Client: The target is a flagellar protein from Bacillaceae: MNHIQNYPIHTNNILAKQQSSFKSLLENELTSSQKLKISKHAQTRLTEREITLSDETWSQIEKKISEARKKGVQDSLVLVNEAALIINAKNNTVITAMDRDEARTQMFTNISGAIIMD

The starting nanobody is: QVQLVESGGALVQPGGSLRLSCAASGFTSNDVEMRWYRQAPGKEREWVAGILTMYHVKSYEDSVEGRFTISRDDARNTVYLQMNSLKPEDTAVYYCAAVEESFTSPPREYWGQGTQVTVSS

Here is the predicted structure of the unmutated complex.
């Protein structure tokens, strides 16, 4: 049983357990709803191009995509480090990935937003 | 009902050019990857090129890059493979395929019946 509590245990043990369980369910739902899905195609290209983005970078991308979705962006080109990603903000899905040299050879269509990150 | 129909396969001389067509119909979404595969006699089917039809992002197998060009005519729902500088090693049955990605269900794959390309002097 892997149970993590964020409340003081000594003051409200029963209430903290109930609130901790409920809060954990809510946080899992929020995290799941904001977490980017990576398509099989995109995962394959990330591996083939040896593109590794830190967990912090992925979290920053997720925040920017959430902001873009609220502004009505459907599909976004994301430039980050040495990578270019196409992310469907509506479905919260990374569609494809490439290195910046490969991106230079493309003409992207149906992109309604762009996010440039270092 | 998804249908993929290839055409344009022919006999050509080395160094020649050929354009294959794949007419696609019956998709419920424009968010698909269209691919060309080929299978030479006695060999396994191999991927040749792909295009993400929504974004027109193109990719190629190393041995054909620079010689082959994949493209899409959105108005006609047709994907093309322009093959230049053809070599005897390019002789194969060429198949058009479509892949719909989904995290809520397994990817769906659709295949055409193939068109024969023969490169011979």
């Amino acid at each position: 049983m892997n149970h993590i509590q964020n409340y003081p245990i000594h003051t409200n043990n029963i209430l903290a357990k109930q609130q901790s369980s409920f809060k954990s369910l809510l946080e899992n739902e929020l995290t799941s709803s904001q977490k980017l899905k990576i398509s099989k195609h995109a995962q394959t290209r990330l591996t083939e191009r040896e593109i590794t983005l830190s967990d912090e970078t992925w979290s920053q991308i997720e925040k920017k995509i959430s902001e873009a979705r609220k502004k009505g962006v459907q599909d976004s080109l994301v430039l980050v480090n040495e990578a270019a990603l196409i992310i469907n903000a509506k479905n919260n899905t990374v569609i494809t990935a490439m290195d910046r040299d490969e991106a230079r050879t493309q003409m992207f269509t149906n992109i309604s937003g762009a996010i440039i990150m270092d | 009902q998804v249908q993929l129909v290839e055409s344009g396969g022919a006999l050509v001389q080395p160094g020649g050019s050929l354009r294959l067509s794949c007419a696609a119909s019956g998709f419920t979404s424009n968010d698909v990857e269209m691919r060309w595969y080929r299978q030479a006699p006695g060999k396994e089917r191999e991927w040749v090129a792909g295009i993400l039809t929504m974004y027109h992002v193109k990719s190629y197998e190393d041995s054909v890059e620079g010689r082959f060009t994949i493209s899409r005519d959105d108005a006609r729902n047709t994907v093309y493979l322009q093959m230049n500088s053809l070599k005897p090693e390019d002789t194969a049955v060429y198949y058009c395929a479509a892949v719909e990605e989904s995290f809520t269900s397994p990817p769906r794959e659709y295949w055409g019946q193939g068109t024969q390309v023969t490169v011979s002097s």

Consultant: All structures and binding effects here are model predictions, so experiments might show something different.

Client: Numbering sequentially along each chain, the first trial is E33N in the binder's CDR1. What happens?

Consultant: E33 hydrogen-bonds to target H41. The variant comes out far behind the start in the prediction, with no reliable pose. Asparagine may lack the reach or charge to engage that histidine. The start remains the template, our best design so far.

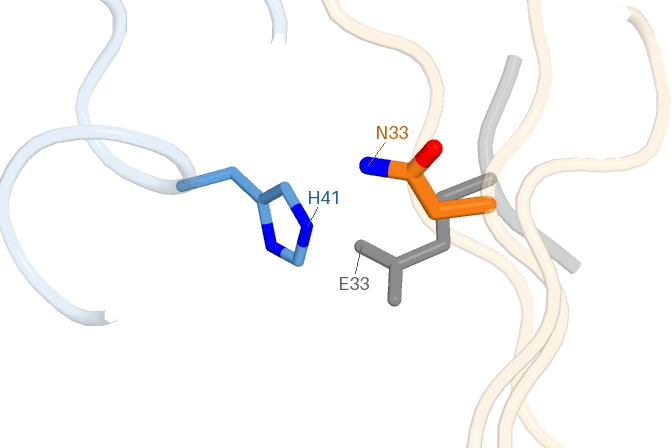
E33N beside target H41, with the old side chain gray, the new one orange and the target blue. In every panel, a dashed line is a polar contact in that particular model; a bond that most other predictions lack is treated as absent in the text.

Client: What about Y55V with H56D, in CDR2?

Consultant: Y55 hydrogen-bonds to target D75, rests against D75, I86, I95 and I111, and pairs backbones with T109. Binder H56 also bonds to T109. The prediction puts this pair far behind. No dependable pose emerges, and either change could be responsible.

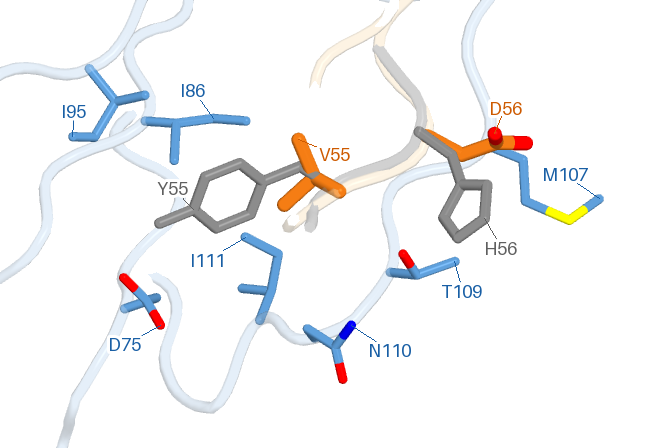
Y55V and H56D laid onto the earlier pose, near target D75, I86 and T109.

Client: And M54F with Y55N?

Consultant: M54 bonds through its backbone to target T109 and N110, next to the tyrosine's contacts. This variant comes out far behind and cannot be placed with confidence. Losing the tyrosine ring may be the cause, but the trial doesn't separate the changes.

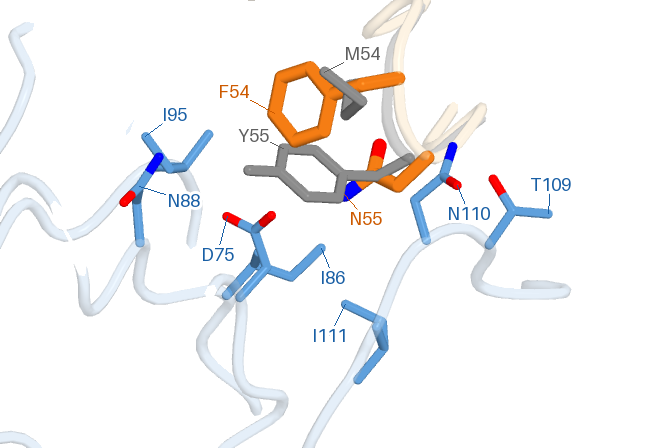
M54F and Y55N laid onto the earlier pose, near target D75, I86 and N110.

Client: How do L52D and E101A fare together?

Consultant: L52 lies against target H41 and T96, while E101, in CDR3, touches target K40 and bonds to the backbone of K40 and H41. Together the changes fall far behind in the prediction, leaving the pose uncertain. Burying a charge or losing those bonds could each be costly.

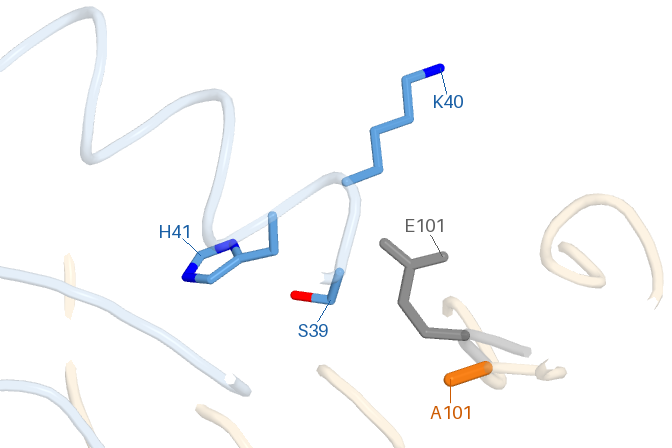
E101A laid onto the earlier pose, beside target S39, K40 and H41.

Client: What does D31E do in CDR1?

Consultant: D31 only grazes target I95. Glutamate comes out far ahead in the prediction and enters the template. It hydrogen-bonds to target N88, despite lying near the like-charged D75, so the extra carbon probably supplies useful reach. The pose also shifts: binder F103 leaves target S39 and gains N91 and I95, while binder Y55 loses I95.

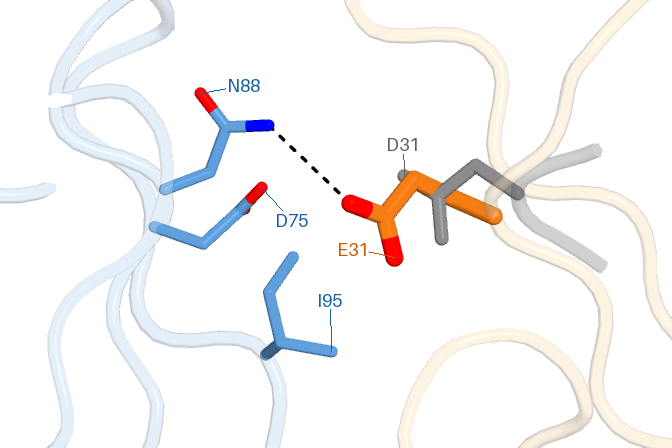
D31E with target D75, N88 and I95.

Client: And Y55L on that template?

Consultant: Y55 still meets target D75, I86, I111 and T109. Leucine lands far behind, without a trustworthy pose. Hydrophobic character alone apparently cannot replace a flat ring tipped with a hydroxyl.

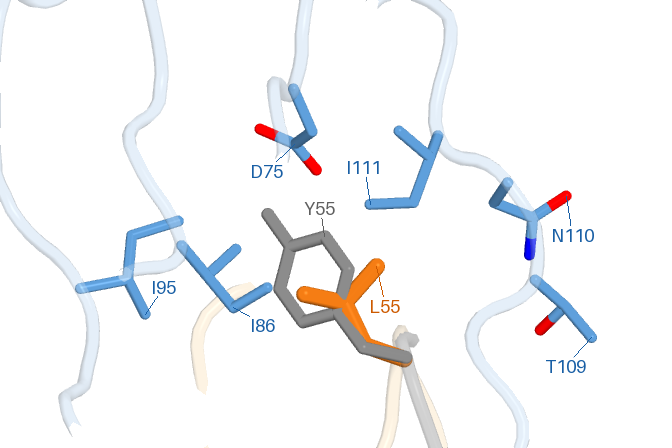
Y55L among target D75, I86, I95 and I111.

Client: What about L52I with F103A?

Consultant: Here L52 touches target T96, and F103, in CDR3, covers target N88, N91, T93 and I95. In the prediction, the pair comes out far behind. I52 touches target H41 and T96, but A103 holds no stable contact, and binder H56 loses its bond to T109. The missing ring is the likelier cause, though it isn't isolated.

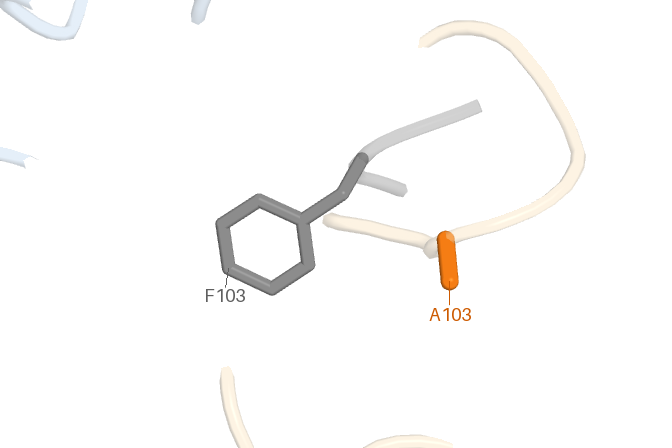
F103A with the old binder laid onto the new pose and no target residue near enough to draw.

Client: How about R35K with H56S?

Consultant: R35, in CDR1, just brushes target H41, and H56 touches and bonds to target T109. This variant comes out ahead, and both changes join the template. K35 makes no lasting contact, while S56 keeps the hydrogen bond. The contacts don't explain the gain, and neither change can be credited alone.

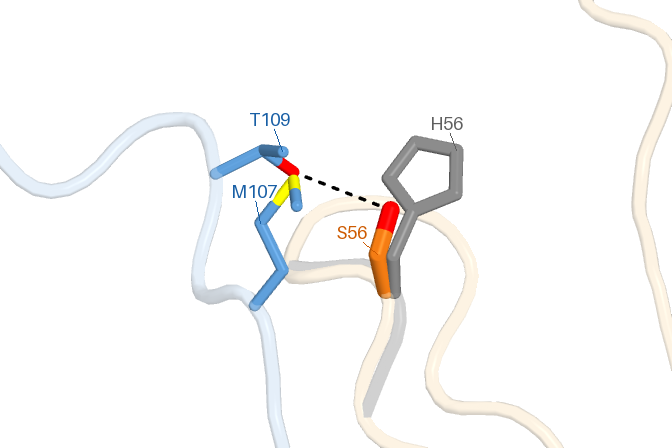
H56S beside target M107 and T109.

Client: What happens with M54F by itself?

Consultant: M54 leans on target N110, with backbone bonds to T109 and N110. The prediction places phenylalanine ahead, so it is carried forward. Those contacts persist, binder Y55 regains target I95, and binder S59 loses a bond to target R45. The stiffer side chain may help settle the loop. This also points to Y55N as the problem in their earlier pairing.

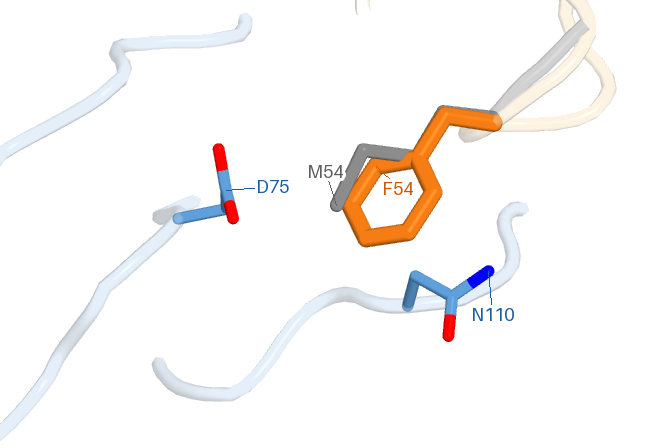
M54F with target D75 and N110.

Client: And K58V, further along CDR2?

Consultant: K58 bonds through its backbone to target Q106. Valine comes out about level, and the template keeps lysine. The bond survives, presumably because it doesn't depend on the side chain.

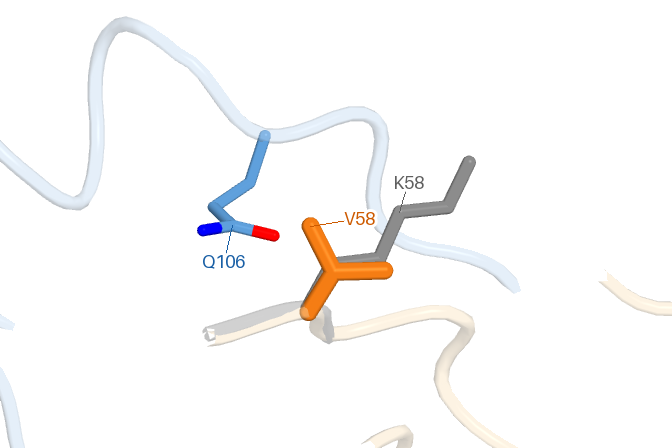
K58V beside target Q106.

Client: What does Y55R do?

Consultant: Y55 bonds to target D75 and T109 and nestles against the three isoleucines. Arginine ends up far behind in the prediction, with no convincing placement. Although it could in principle pair with D75, its charged tip probably suits the hydrophobic surroundings poorly.

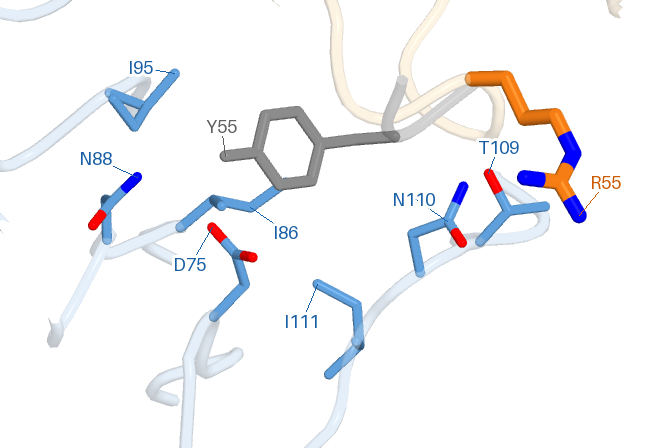
Y55R laid onto the earlier pose, among target D75, I86, I95 and I111.

Client: How does F103E compare?

Consultant: F103 spans target N88, N91, T93 and I95. The variant comes out behind the template. E103 merely skims N91, binder E31 loses its bond to target N88, and binder Y55 loses one backbone bond to T109. The ring seems to support neighbouring contacts as well as making its own.

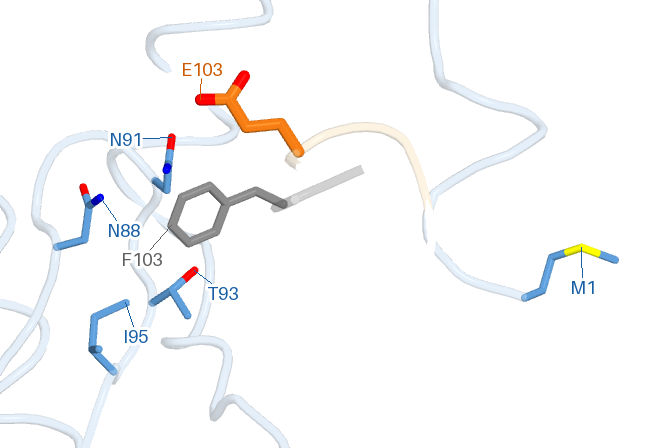
F103E with target N88, N91, T93 and I95.

Client: And S56D?

Consultant: S56 touches target T109 and hydrogen-bonds to it. The two designs are roughly even in the prediction, so serine stays. Aspartate keeps the contact without the bond, which suggests that bond is dispensable. It also makes Y55V the likelier problem in the earlier trial with H56D.

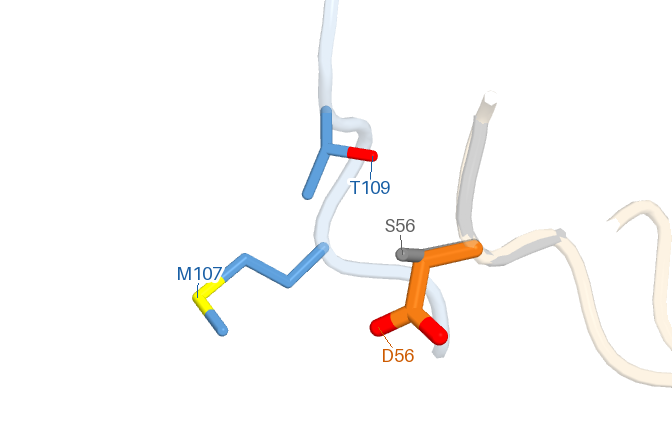
S56D beside target M107 and T109.

Client: What if Y55R is combined with S102W?

Consultant: Y55 sits against target D75 and the isoleucines, whereas S102, in CDR3, has no consistent partner. The combination comes out far behind, and its pose is unresolved. Y55R alone does the same, so tryptophan offers no evident rescue, and its own effect is unknown.

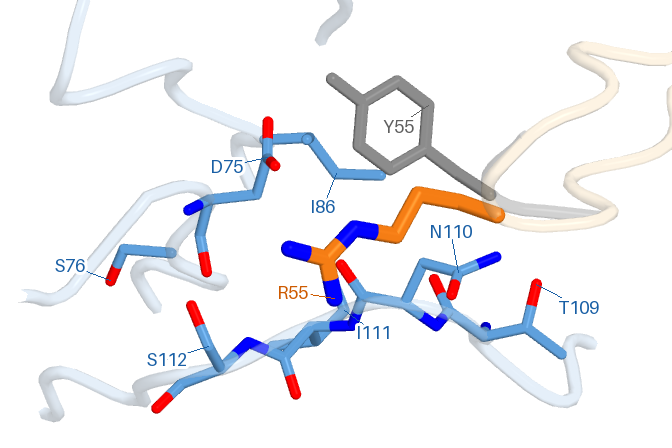
Y55R from this pair laid onto the earlier pose, near target D75, I86 and I111.

Client: And Y55N alone?

Consultant: The tyrosine bridges target D75 and the hydrophobic patch. Asparagine trails far behind in the prediction, with no settled pose. It can form hydrogen bonds, but is probably too short and polar to fill this space.

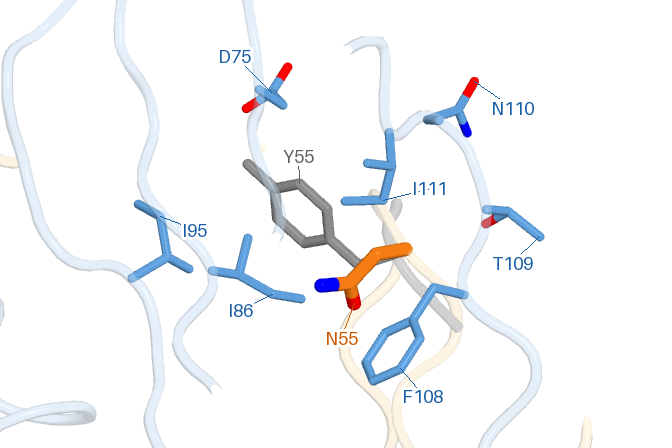
Y55N laid onto the earlier pose, among target D75, I86, I95 and I111.

Client: What about S56I?

Consultant: Serine offers its hydroxyl beside target T109, where it makes a hydrogen bond. Isoleucine comes out behind. It still touches T109 without bonding, but so does aspartate at no clear cost, so branched, hydrophobic bulk is the more plausible drawback.

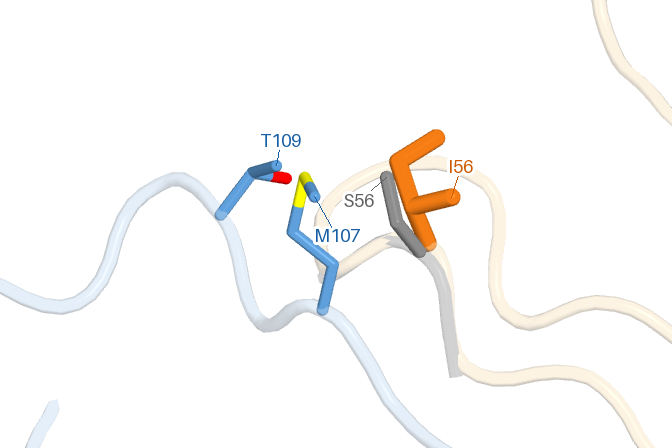
S56I beside target M107 and T109.

Client: How does Y55E fare?

Consultant: Y55 bonds to target D75 while lying against I86, I95 and I111. The prediction leaves glutamate far behind and gives no reliable pose. It probably repels D75 as well as giving up the ring's packing.

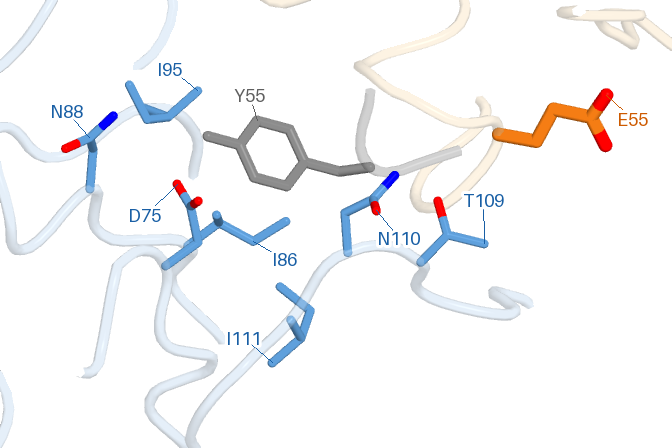
Y55E laid onto the earlier pose, among target D75, I86, I95 and I111.

Client: And V57L in CDR2?

Consultant: V57 fits against target M98 and F108. Leucine comes out far behind. It keeps F108 but trades M98 for I86 and Q106, while binder S59 gains a bond to target R45. Perhaps the longer side chain cannot sit where valine does, and the added contacts don't compensate.

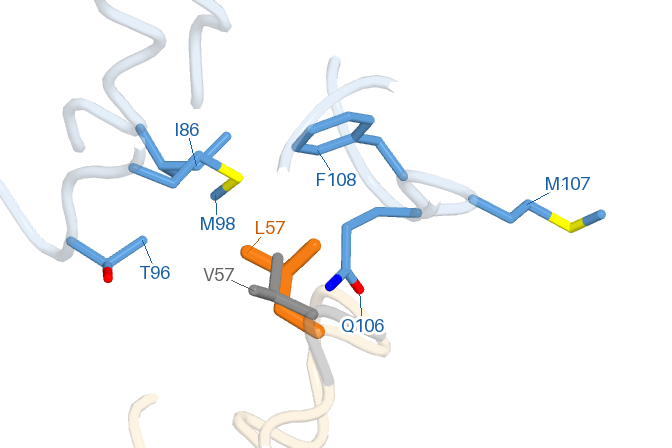
V57L with target I86, M98, Q106 and F108.

Client: What does E31D do?

Consultant: E31 bonds to target N88 and touches I95, close to D75. Returning to aspartate puts the design behind in the prediction. D31 has no persistent contact, and although binder S59 gains its bond to target R45, the result supports the idea that reach matters here.

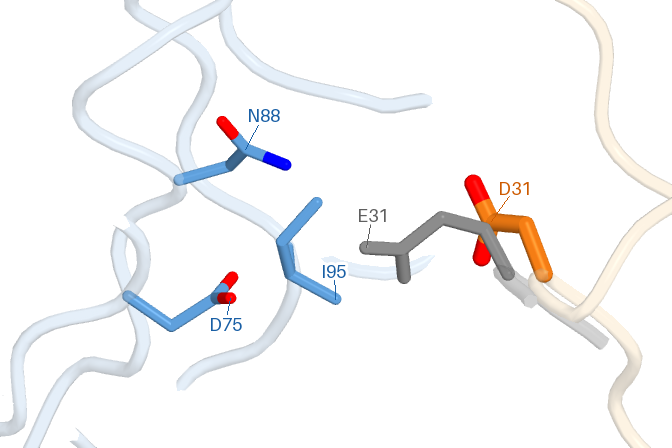
E31D with target D75, N88 and I95.

Client: Which design is best overall?

Consultant: The template carrying D31E, R35K, M54F and H56S comes out far ahead of the start, with a confidently predicted interface. Its sequence is: QVQLVESGGALVQPGGSLRLSCAASGFTSNEVEMKWYRQAPGKEREWVAGILTFYSVKSYEDSVEGRFTISRDDARNTVYLQMNSLKPEDTAVYYCAAVEESFTSPPREYWGQGTQVTVSS

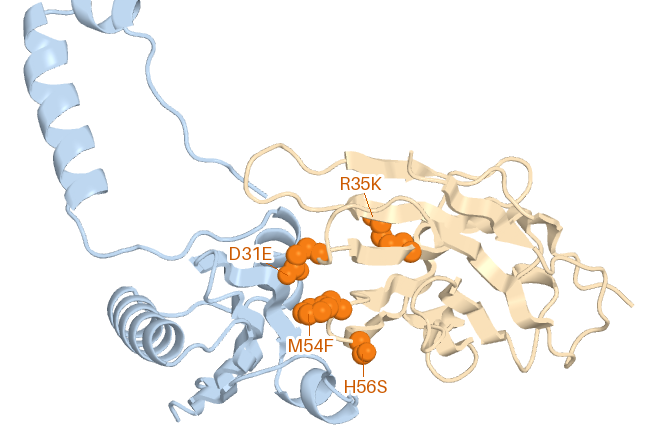
The final complex, with the target pale blue, the binder pale orange and side chains that differ from the start as orange spheres.

Client: So what does this target want from a binder?

Consultant: The predictions favor an interface built around CDR2, whose backbone bonds to target Q106, T109 and N110. They favor tyrosine at binder position 55, joining a bond to target D75 with packing against the isoleucines, and compact valine at 57 against target M98 and F108. Phenylalanine suits both 54, beside target N110, and 103, over target N88, N91, T93 and I95. Glutamates at 31 and 33 reach target N88 and H41, respectively.

Binder position 56 does best with a small polar side chain, and 58 accepts lysine or valine. Leucine stays at 52, though no trial changes it alone. The predictions argue against replacing Y55, shortening either CDR1 glutamate, lengthening V57, placing hydrophobic bulk at 56, or exchanging the ring at 103 for an acid.